# Mutations in a nanobody designed against a SUKH-3 immunity protein

The target was the SUKH-3 immunity protein of a toxin-antitoxin system from Actinomycetes.

Target sequence: MDDDPVGVPEGLTQRARAFVRQNGVRVDALDVTRWREPWLGFGIPAEEIDRVAAYQRSWGGLVLPPALMYGGGPRYLNADTPEPSPDDGWWFEAGLRRTAVQYGFMIGPTGEFGIHGDHWVPLHASVEGWVESLSLAHHAIASAHRVTRLTGDEVEIIDLDEYELVPEVEGLADSWWRDDDTLIAVYTGEAEAFAAQEHRTTIVYEFASSG

Starting nanobody, numbered sequentially along the chain: EVQLLESGGGLVQPGGSLRLSCAASGFTFGARYMSWVRQAPGKGPEWVSGIEAFTGDTYYADSVQGRFTISRDNSKNTLYLQMNSLRAEDTAVYYCARGSLGGPDPENFENYIYSRGQGTLVTVSS

Predicted complex (target, then binder):
Amino acid sequence: MDDDPVGVPEGLTQRARAFVRQNGVRVDALDVTRWREPWLGFGIPAEEIDRVAAYQRSWGGLVLPPALMYGGGPRYLNADTPEPSPDDGWWFEAGLRRTAVQYGFMIGPTGEFGIHGDHWVPLHASVEGWVESLSLAHHAIASAHRVTRLTGDEVEIIDLDEYELVPEVEGLADSWWRDDDTLIAVYTGEAEAFAAQEHRTTIVYEFASSG
Amino acid sequence: EVQLLESGGGLVQPGGSLRLSCAASGFTFGARYMSWVRQAPGKGPEWVSGIEAFTGDTYYADSVQGRFTISRDNSKNTLYLQMNSLRAEDTAVYYCARGSLGGPDPENFENYIYSRGQGTLVTVSS
């Protein structure tokens, strides 16, 4: 087994670790620790500075294949200055947008990965959950024999009660569901961000029975 | 809520000068990289200049180097652009934008349009 030239972060499933190792690259990322003293001087709490530094050590500079949704997600994961959040606590940017979507990507006060335009919409409870969702989509598109995209009112065709939640995604606005031969990705983040149900998207991946 | 309000634009003759201001609120201004972006009529947006938070290091597009000076006053939460030796090609709406610690990628500066004000028009003509 070769070395880990990407530096795969901890806390991922084997599938997501393989996804990051095989498809991820690291670009140079800022050393956020150089900002500690100035940030303290502006009244940013030390524990929030430590959260930004820890995020940057694990995720900083990591470039992954574009997500299917959210304009591809961040161009690469990269922390920025912690700010007071609207909901008590502190948050920071998760990485710059790849395209000109009408929101930014944030790490919330309890570690959520989400989008923020006019409103904060947490997508996953953690950045690990976001990466797990990317890994699932990557493997699903490579293996499914049929892929169906449903938007707006069409998403209501799917009865999610017939499926099991995929727990490693740690989904909030977004969620993944499965049974033996189906994987379903439910994306509600933009619908919530824009208050517009036509932005709901569900992707159904159907797999052949193993033979 | 992030708010950015640009001012100081106007009509000026070639070779003239203007000073733009941007009043900022709703974020930790002194800790953020800040930039100016402009958009000429019928053209896409163009990054003009940037200034780092604590070092004060400044960066300029080739088209304005030596003529424009970016500065900031953190005690007033205000960003400035001093524009000298103005040319017809500088005619544009100028926006201030909140940037990232690493500075904007010039090819991806459109990612800052979301966090910008309404802009201030600069017209350079005889």
């Amino acid at each position: 087994m070769d070395d880990d030239p990407v530096g795969v972060p901890e806390g991922l499933t084997q599938r997501a670790r393989a996804f990051v190792r095989q498809n991820g690259v690291r670009v140079d990322a800022l050393d956020v620790t150089r900002w500690r003293e100035p940030w303290l001087g502006f009244g940013i709490p030390a524990e929030e500075i430590d959260r930004v530094a820890a995020y940057q050590r694990s995720w900083g500079g990591l470039v992954l294949p574009p997500a299917l949704m959210y304009g591809g997600g961040p161009r690469y994961l990269n922390a920025d200055t912690p700010e007071p959040s609207p909901d008590d606590g502190w948050w920071f940017e998760a990485g710059l947008r790849r395209t000109a979507v009408q929101y930014g990507f944030m790490i919330g006060p309890t570690g959520e990965f989400g989008i923020h335009g006019d409103h904060w919409v947490p997508l996953h409870a953690s950045v690990e959950g976001w990466v797990e969702s990317l890994s699932l989509a990557h493997h699903a598109i490579a293996s499914a024999h049929r892929v169906t995209r449903l938007t707006g009112d069409e998403v209501e065709i799917i009865d999610l009660d017939e499926y099991e939640l995929v727990p490693e995604v740690e989904g909030l606005a977004d969620s993944w569901w499965r049974d033996d031969d189906t994987l379903i990705a439910v994306y509600t983040g933009e619908a919530e961000a824009f208050a517009a149900q036509e932005h709901r998207t569900t992707i159904v991946y159907e797999f052949a029975s193993s033979g | 809520e992030v708010q950015l309000l640009e001012s100081g634009g106007g009509l000026v003759q070639p070779g003239g000068s203007l000073r733009l201001s941007c009043a900022a609120s709703g974020f930790t201004f002194g800790a953020r990289y800040m930039s100016w972006v402009r958009q000429a009529p019928g053209k896409g947006p163009e990054w003009v200049s940037g200034i780092e938070a604590f070092t004060g290091d400044t960066y300029y597009a080739d088209s304005v180097q030596g003529r424009f000076t970016i500065s900031r006053d953190n005690s007033k939460n205000t960003l400035y652009l001093q524009m000298n030796s103005l040319r017809a090609e500088d005619t544009a709406v100028y926006y201030c934008a909140r940037g990232s610690l690493g500075g904007p990628d010039p090819e991806n500066f459109e990612n800052y349009i979301y966090s910008r004000g309404q802009g201030t028009l600069v017209t350079v003509s005889s």

All structures and binding effects here were predicted by a model, and experiments might show something different.

## Phe54Trp

Replacing Phe54 in the binder's CDR2 with tryptophan lowered predicted affinity. The phenylalanine had rested against a hydrophobic, helical patch of the target formed by Trp35, Pro38, Trp39 and Phe42. The mutant could not be placed reliably on the target, so its contacts were unknown, though the larger indole may have been hard to accommodate. The starting design was kept.

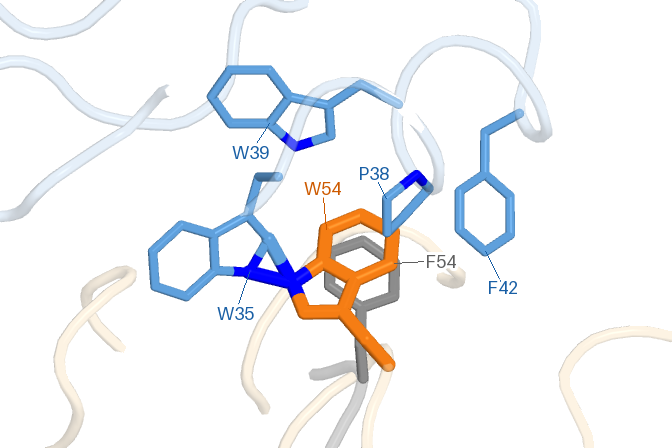
Phe54Trp, with the old side chain in gray, the new one in orange, and target residues Trp35, Pro38, Trp39 and Phe42 in blue. Throughout, dashed lines are the polar contacts of just the one model drawn; only those that persist from model to model count as bonds in the text.

## Phe27Lys and Ser100His

With Phe27Lys in CDR1 and Ser100His in CDR3, the modelled interaction became much weaker. Binder Phe27 had only grazed target Glu83, and Ser100 had made similarly light contact with target Asp80 and Leu96. No dependable pose emerged for the mutant, and the pair could not show which mutation was responsible. Neither was carried forward.

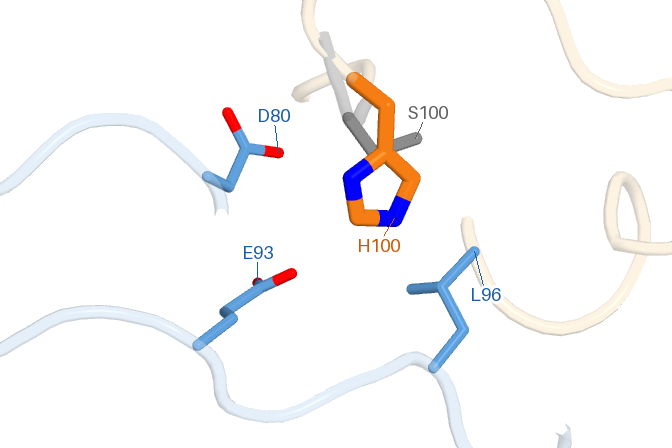
Ser100His beside target Asp80, Glu93 and Leu96.

## Thr28Leu and Phe54Val

Predicted affinity was higher when Thr28Leu in CDR1 was combined with Phe54Val in CDR2. The threonine had skimmed target Phe42, Glu83 and Pro84, whereas leucine settled against Ile44 and Trp90, nonpolar partners well suited to an aliphatic side chain. Valine kept only target Pro38 from the patch that phenylalanine had covered, and binder Arg98 lost its salt bridge to target Glu93.

The new leucine packing plausibly outweighed these losses, although a smaller residue at position 54 could also have helped. This double mutant became the best design so far.

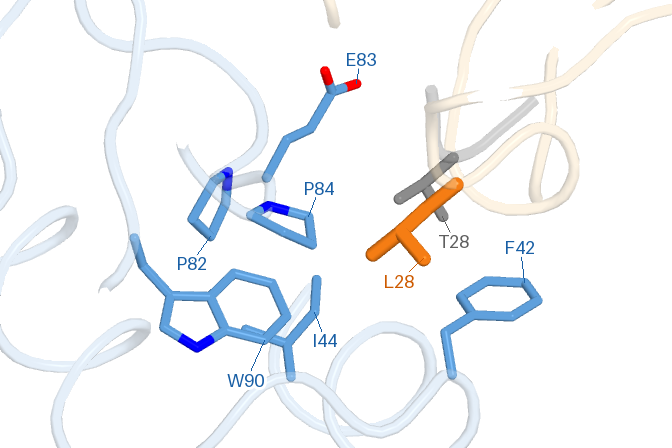
Thr28Leu among target Phe42, Ile44, Glu83, Pro84 and Trp90.

## Asn111Tyr

Asn111Tyr, in CDR3, left predicted affinity essentially unchanged. The asparagine had hydrogen-bonded through its backbone to target Arg97. Tyrosine kept that bond, lay against target Arg75, Arg97, Arg98 and Thr99, and added hydrogen bonds to Arg75 and the backbone of target Arg98. Binder Asn108 also gained a bond to target Arg75.

The extra contacts brought no evident benefit, perhaps because they only repaid the cost of taking water away from polar groups. Asparagine stayed.

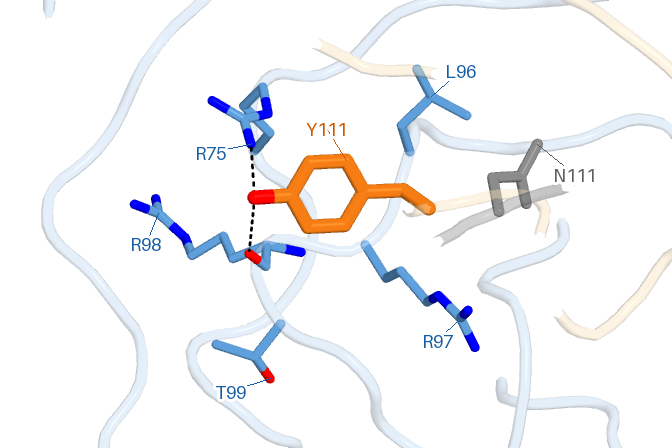
Asn111Tyr with target Arg75, Arg97, Arg98 and Thr99.

## Gly102Asp

The CDR3 mutation Gly102Asp made the modelled interaction much stronger. Glycine had made only glancing contact with target Leu30 and Trp35. Aspartate packed against Leu30 and hydrogen-bonded both to its backbone and to target Asn78. A carboxylate is a good acceptor for backbone and side-chain amides, so it probably anchored CDR3 to these target loops.

CDR1 also engaged more closely: binder Leu28 gained packing and a backbone hydrogen bond with target Glu83, and binder Arg32 bonded to the backbone of target Thr81. A salt bridge from binder Arg98 to target Glu83 was lost. Asp102 joined Leu28 and Val54 in the best design so far.

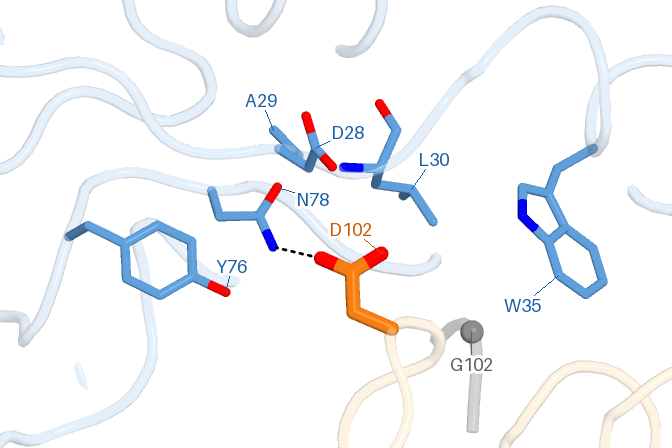
Gly102Asp near target Ala29, Leu30, Trp35, Tyr76 and Asn78.

## Val54Tyr

Putting tyrosine in place of binder Val54 gave a much lower predicted affinity. In the best design so far, valine touched target Trp35 and Pro38, and tyrosine reached no additional partner. Meanwhile binder Ala53 came away from target Trp35, and binder Arg32 stopped packing against target Glu83.

Together with the tryptophan result, this suggested that a large aromatic at position 54 could disturb the seating of the binder. Valine was retained.

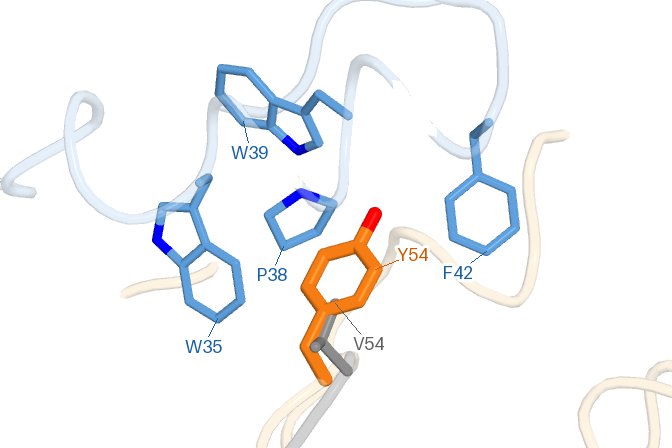
Val54Tyr facing target Trp35, Pro38, Trp39 and Phe42.

## Ala53Pro

Next door in CDR2, Ala53Pro raised predicted affinity. Both alanine and proline lay against target Trp35, so the contacts alone did not explain the gain. Proline restricts the backbone and often sits well on an aromatic face, and it may have steadied the loop or fitted the indole more snugly. It was carried forward with Leu28, Val54 and Asp102.

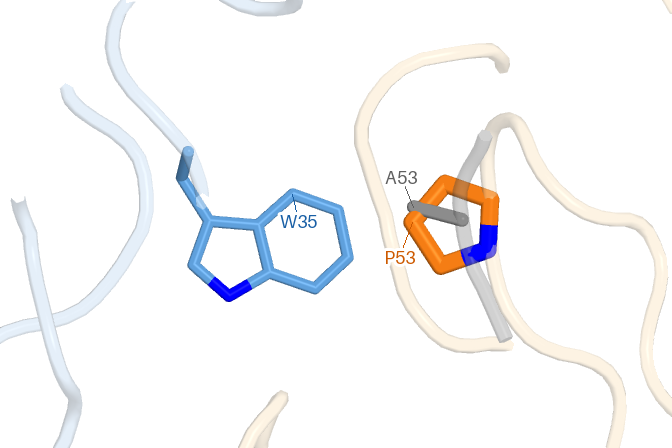
Ala53Pro next to target Trp35.

## Phe27Lys

Made on its own, Phe27Lys weakened the modelled interaction greatly. Phenylalanine had just brushed target Glu83, and lysine found no lasting partner. Its CDR1 neighbours lost hydrogen bonds: Leu28 to target Glu83, and both Ala31 and Arg32 to target Thr81. New packing of Leu28 on target Trp90 and a salt bridge from binder Arg98 to target Glu83 did not compensate.

Phe27 probably supported the shape of CDR1 from within, a job that a flexible, charged side chain would do poorly. The mutant was dropped.

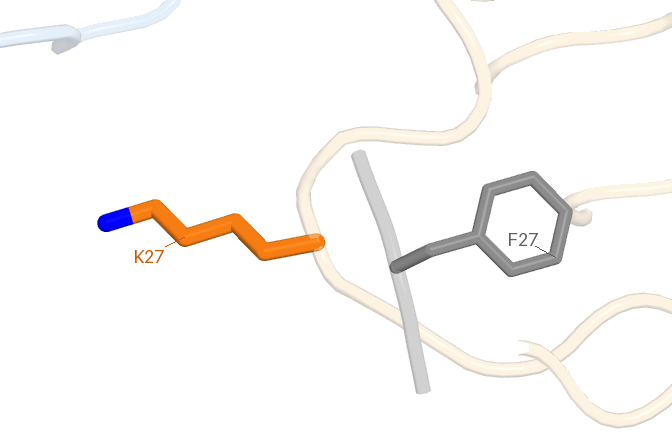
Phe27Lys, with the previous binder superimposed on the new pose and no target residue near enough to draw.

## Leu28Phe

Predicted affinity fell with Leu28Phe in CDR1. Like leucine, phenylalanine contacted target Ile44 and Glu83 and made a backbone hydrogen bond to Glu83, and it also reached Pro84 and Trp90. However, binder Arg32 no longer packed against target Glu83.

The contacts gave no clear reason for the decline, though the rigid ring may have won its wider footprint at some cost to the fit nearby. Leucine remained.

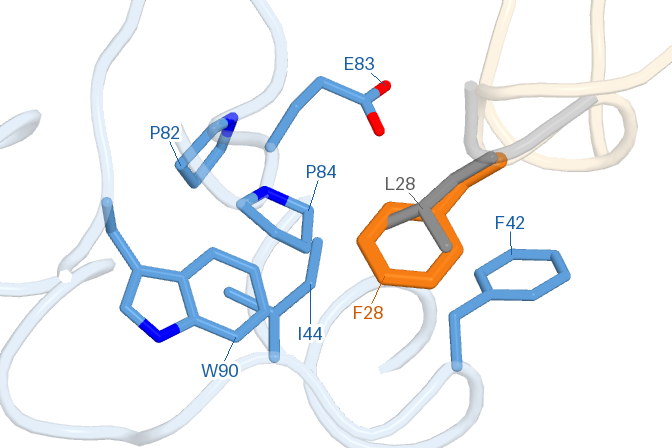
Leu28Phe alongside target Ile44, Glu83, Pro84 and Trp90.

## Arg32Tyr and Asn108Ser

The mutant pairing Arg32Tyr in CDR1 with Asn108Ser in CDR3 had a far lower predicted affinity. Arginine had formed salt bridges with the target's acidic cluster of Asp80, Glu83 and Glu93, as well as a hydrogen bond to the Thr81 backbone. Tyrosine still lay against Thr81 and Glu83 and hydrogen-bonded to Glu83, but it offered no positive charge.

Binder position 108 went from having no stable contact to lightly touching target Leu96. Further off, binder Glu52 lost its salt bridge to target Arg34, and Asp102 lost its packing on target Ala29 and its bond to the Leu30 backbone. Removing the arginine was the likelier cause, although neither mutation was tested alone. Both were discarded.

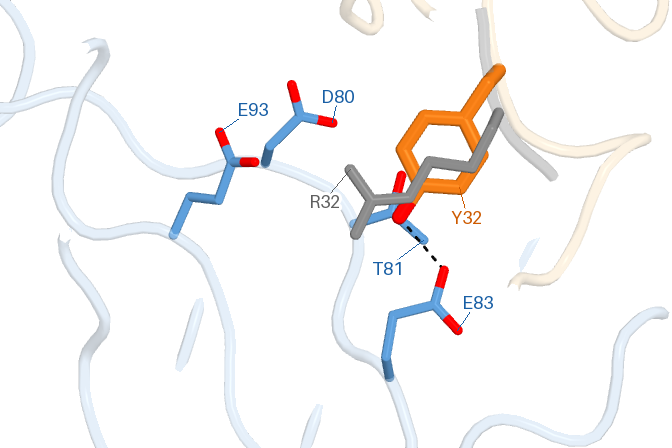
Arg32Tyr with target Asp80, Thr81, Glu83 and Glu93.

## Asp102Asn

Exchanging binder Asp102 for asparagine made the modelled interaction weaker. Aspartate had packed against target Ala29 and Leu30 and hydrogen-bonded to the Leu30 backbone and Asn78. Asparagine, almost the same shape, remained only loosely in touch with target Leu30, Tyr76 and Asn78.

Since neither glycine nor asparagine made those bonds, the site appeared to favor the carboxylate itself, with both oxygens available as acceptors. Aspartate was kept.

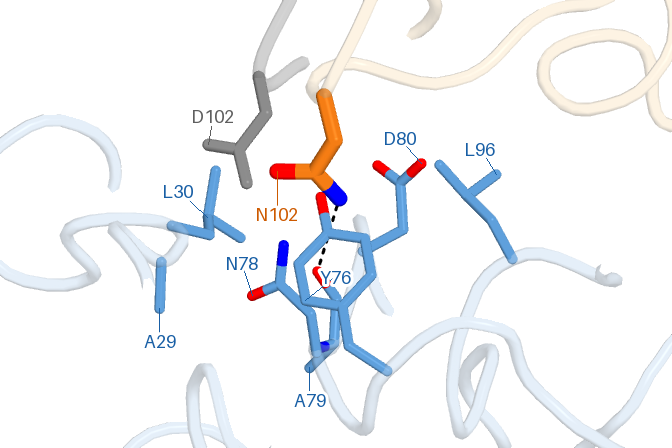
Asp102Asn beside target Ala29, Leu30, Tyr76 and Asn78.

## Tyr114Asp

Tyr114Asp, near the end of CDR3, sharply lowered predicted affinity. The tyrosine had hydrogen-bonded to target Asp80 and lain across Asp80, Glu93 and Leu96, while aspartate merely grazed target Arg97. Binder Arg32 also lost its salt bridge to target Asp80, its bond to the Thr81 backbone and its packing on Glu83.

Binder Leu28 picked up target Trp90, and Asn111 gained a backbone bond to target Arg97. These gains were probably small beside the cost of removing the ring and bringing a negative charge toward an acidic surface. The mutation was not adopted.

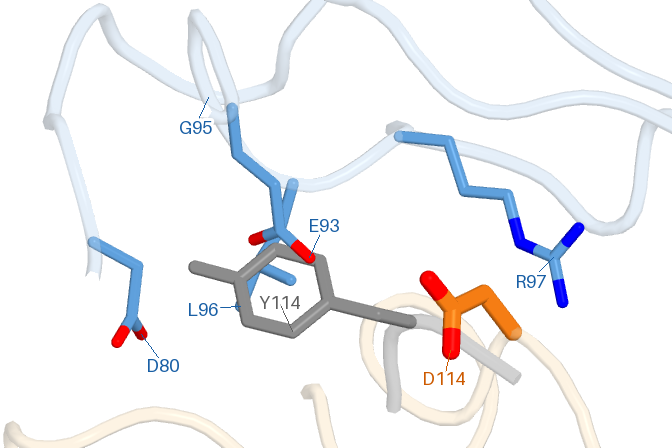
Tyr114Asp near target Asp80, Glu93, Leu96 and Arg97.

## Tyr114Phe

With Tyr114Phe, the modelled interaction was also much weaker than in the best design so far. Only the hydroxyl was removed, yet the bond to target Asp80 and the ring's packing both disappeared, leaving no persistent contact. Binder Arg32 lost its hold on target Thr81 and its packing on Glu83, while binder Asn111 gained hydrogen bonds with target Arg97.

The hydroxyl seemed to be what held an aromatic ring in this acidic site. Tyrosine stayed in place.

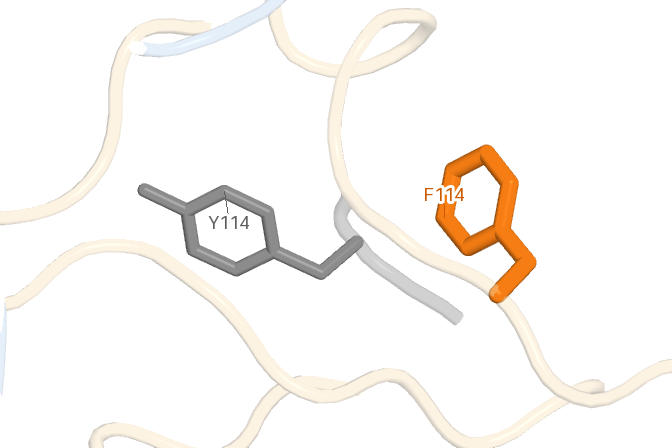
Tyr114Phe, with the earlier binder overlaid on the new pose and no target residue within drawing range.

## Ile113Arg

A large drop in predicted affinity followed Ile113Arg in CDR3. Isoleucine had sat at the fringe of target Leu96 and Arg97, and arginine made no consistent contact. Binder Leu28 lost its packing and backbone bond with target Glu83, and Arg32 lost its bond to the target's Thr81 backbone, although binder Arg98 gained a salt bridge to Glu83.

The local contacts did not account for so large an effect. Isoleucine may have helped organize the binder's loops, or the added charge may have been unwelcome near target Arg97. The mutant was set aside.

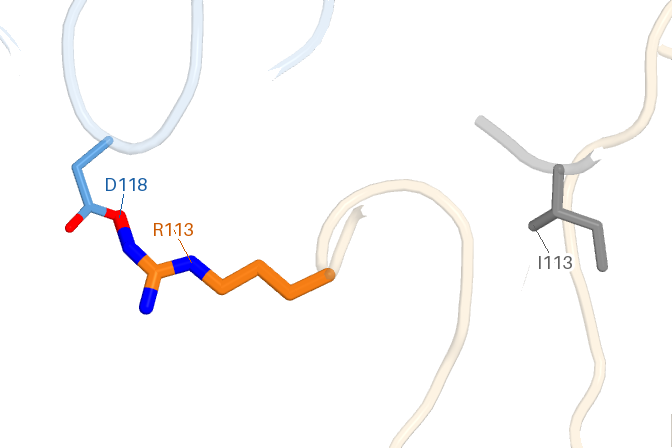
Ile113Arg and target Asp118, with the previous binder laid over the new pose.

## Tyr114Leu

Leucine in place of binder Tyr114 weakened the modelled interaction, though less severely than aspartate or phenylalanine had. It kept the packing against target Glu93 but gave up Asp80 and Leu96. Binder Ala31 lost its backbone bond to target Thr81, Arg32 its packing on that threonine, and Asp102 its packing on target Ala29.

Binder Ser100 now hydrogen-bonded to target Asp80, which, with the remaining Glu93 contact, may have softened the loss. The best design so far was unchanged.

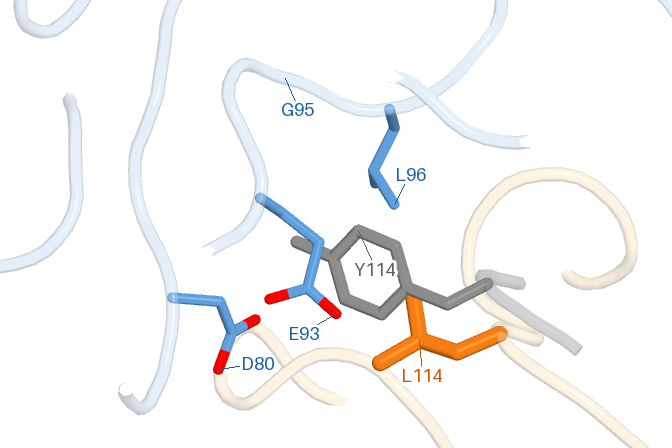
Tyr114Leu among target Asp80, Glu93, Gly95 and Leu96.

## Pro53Tyr

Predicted affinity was much lower for the CDR2 mutant Pro53Tyr. Proline had contacted only target Trp35, whereas tyrosine spread over Trp35, Pro38 and Phe42 and hydrogen-bonded to Trp39. Binder Asp102 also gained a bond to target Tyr76, while Arg32 lost its packing against target Glu83.

These mostly added contacts did not explain the result. Losing proline's backbone restraint while pressing a bulky ring against the helix was one possible cause. Proline was retained.

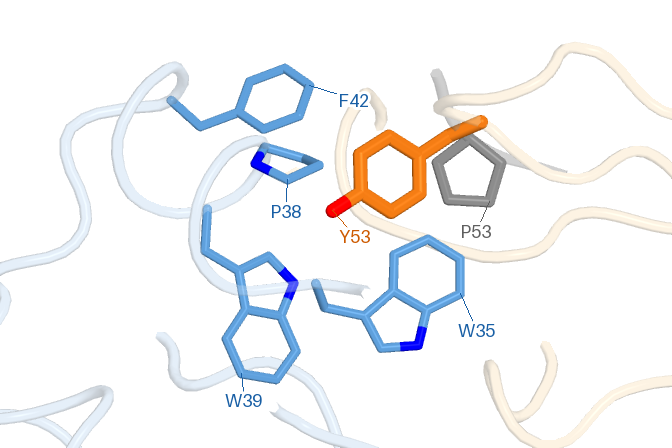
Pro53Tyr facing target Trp35, Pro38, Trp39 and Phe42.

## Leu28Thr and Tyr114Leu

Combining Leu28Thr in CDR1 with Tyr114Leu in CDR3 made the modelled interaction far weaker. Threonine rested on target Phe42, in place of leucine's contacts with Ile44 and Glu83, and Leu114 again kept only target Glu93. Binder Ala31 lost its bond to target Thr81, and Arg32 its packing on Thr81 and Glu83. New links from binder Arg98, Ser100 and Glu110 to target Glu83, Asp80 and Arg97, respectively, did not make up the difference.

Because Tyr114Leu alone had cost less, the comparison suggested that leucine at position 28 contributed in its own right. Neither mutation was kept.

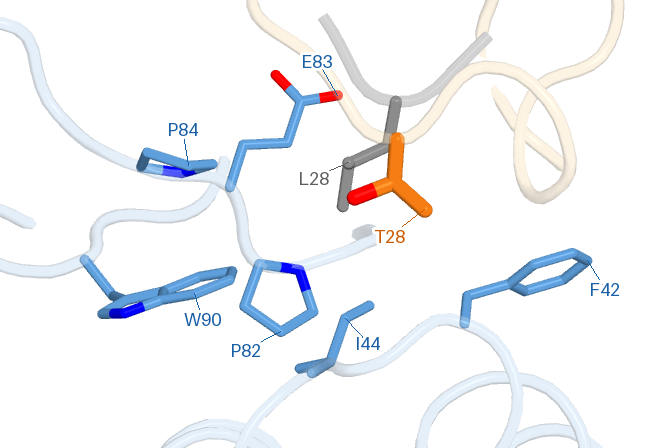
Leu28Thr with target Phe42, Ile44, Glu83, Pro84 and Trp90.

## The resulting design and the target's preferences

The best design overall carried Thr28Leu, Ala53Pro, Phe54Val and Gly102Asp. Its predicted affinity was much higher than that of the starting design, and its interface was modelled with confidence.

Final sequence: EVQLLESGGGLVQPGGSLRLSCAASGFLFGARYMSWVRQAPGKGPEWVSGIEPVTGDTYYADSVQGRFTISRDNSKNTLYLQMNSLRAEDTAVYYCARGSLDGPDPENFENYIYSRGQGTLVTVSS

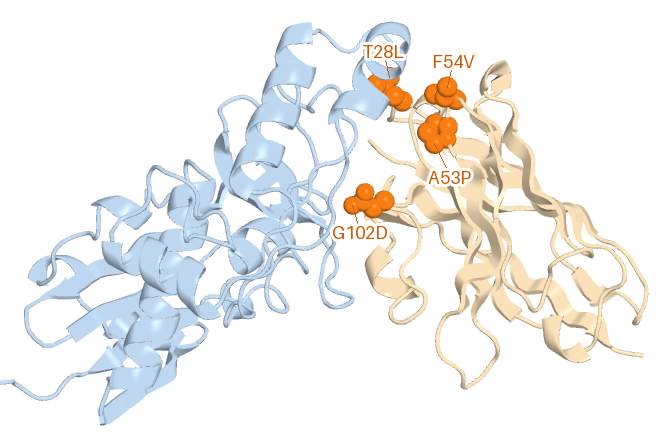
The whole final complex, with the target in pale blue, the binder in pale orange and the side chains that differ from the start as orange spheres.

At the target's acidic cluster, the predictions favored positive charge and hydrogen-bond donors. Binder Arg32 bridged target Asp80, Glu83 and Glu93, binder Arg98 paired with Glu93, and Tyr114 supplied both a ring and a bond to Asp80. The backbones of binder Leu28, Ala31 and Leu101 bonded to target Glu83, Thr81 and Asp80, respectively. Acidic side chains suited other places: binder Asp102 against the target's Leu30 backbone and Asn78, and binder Glu52 opposite target Arg34.

On the hydrophobic surface, the predictions favored nonpolar side chains of modest size: leucine at binder position 28 against target Ile44, proline at 53 against Trp35, and valine at 54 against Pro38 and Phe42. Binder Leu101, which was never varied, covered target Leu30, Trp35 and Trp39.

They disfavored introducing large aromatics at binder positions 28, 53 and 54, neutralizing Asp102, replacing Tyr114 and, probably, removing the charge of Arg32. Charged replacements for binder Phe27 and Ile113 were also costly, although those residues scarcely met the target. Extra contacts alone were a poor guide, and higher predicted affinity generally went with keeping CDR1 seated along the target loop from Asp80 to Glu83.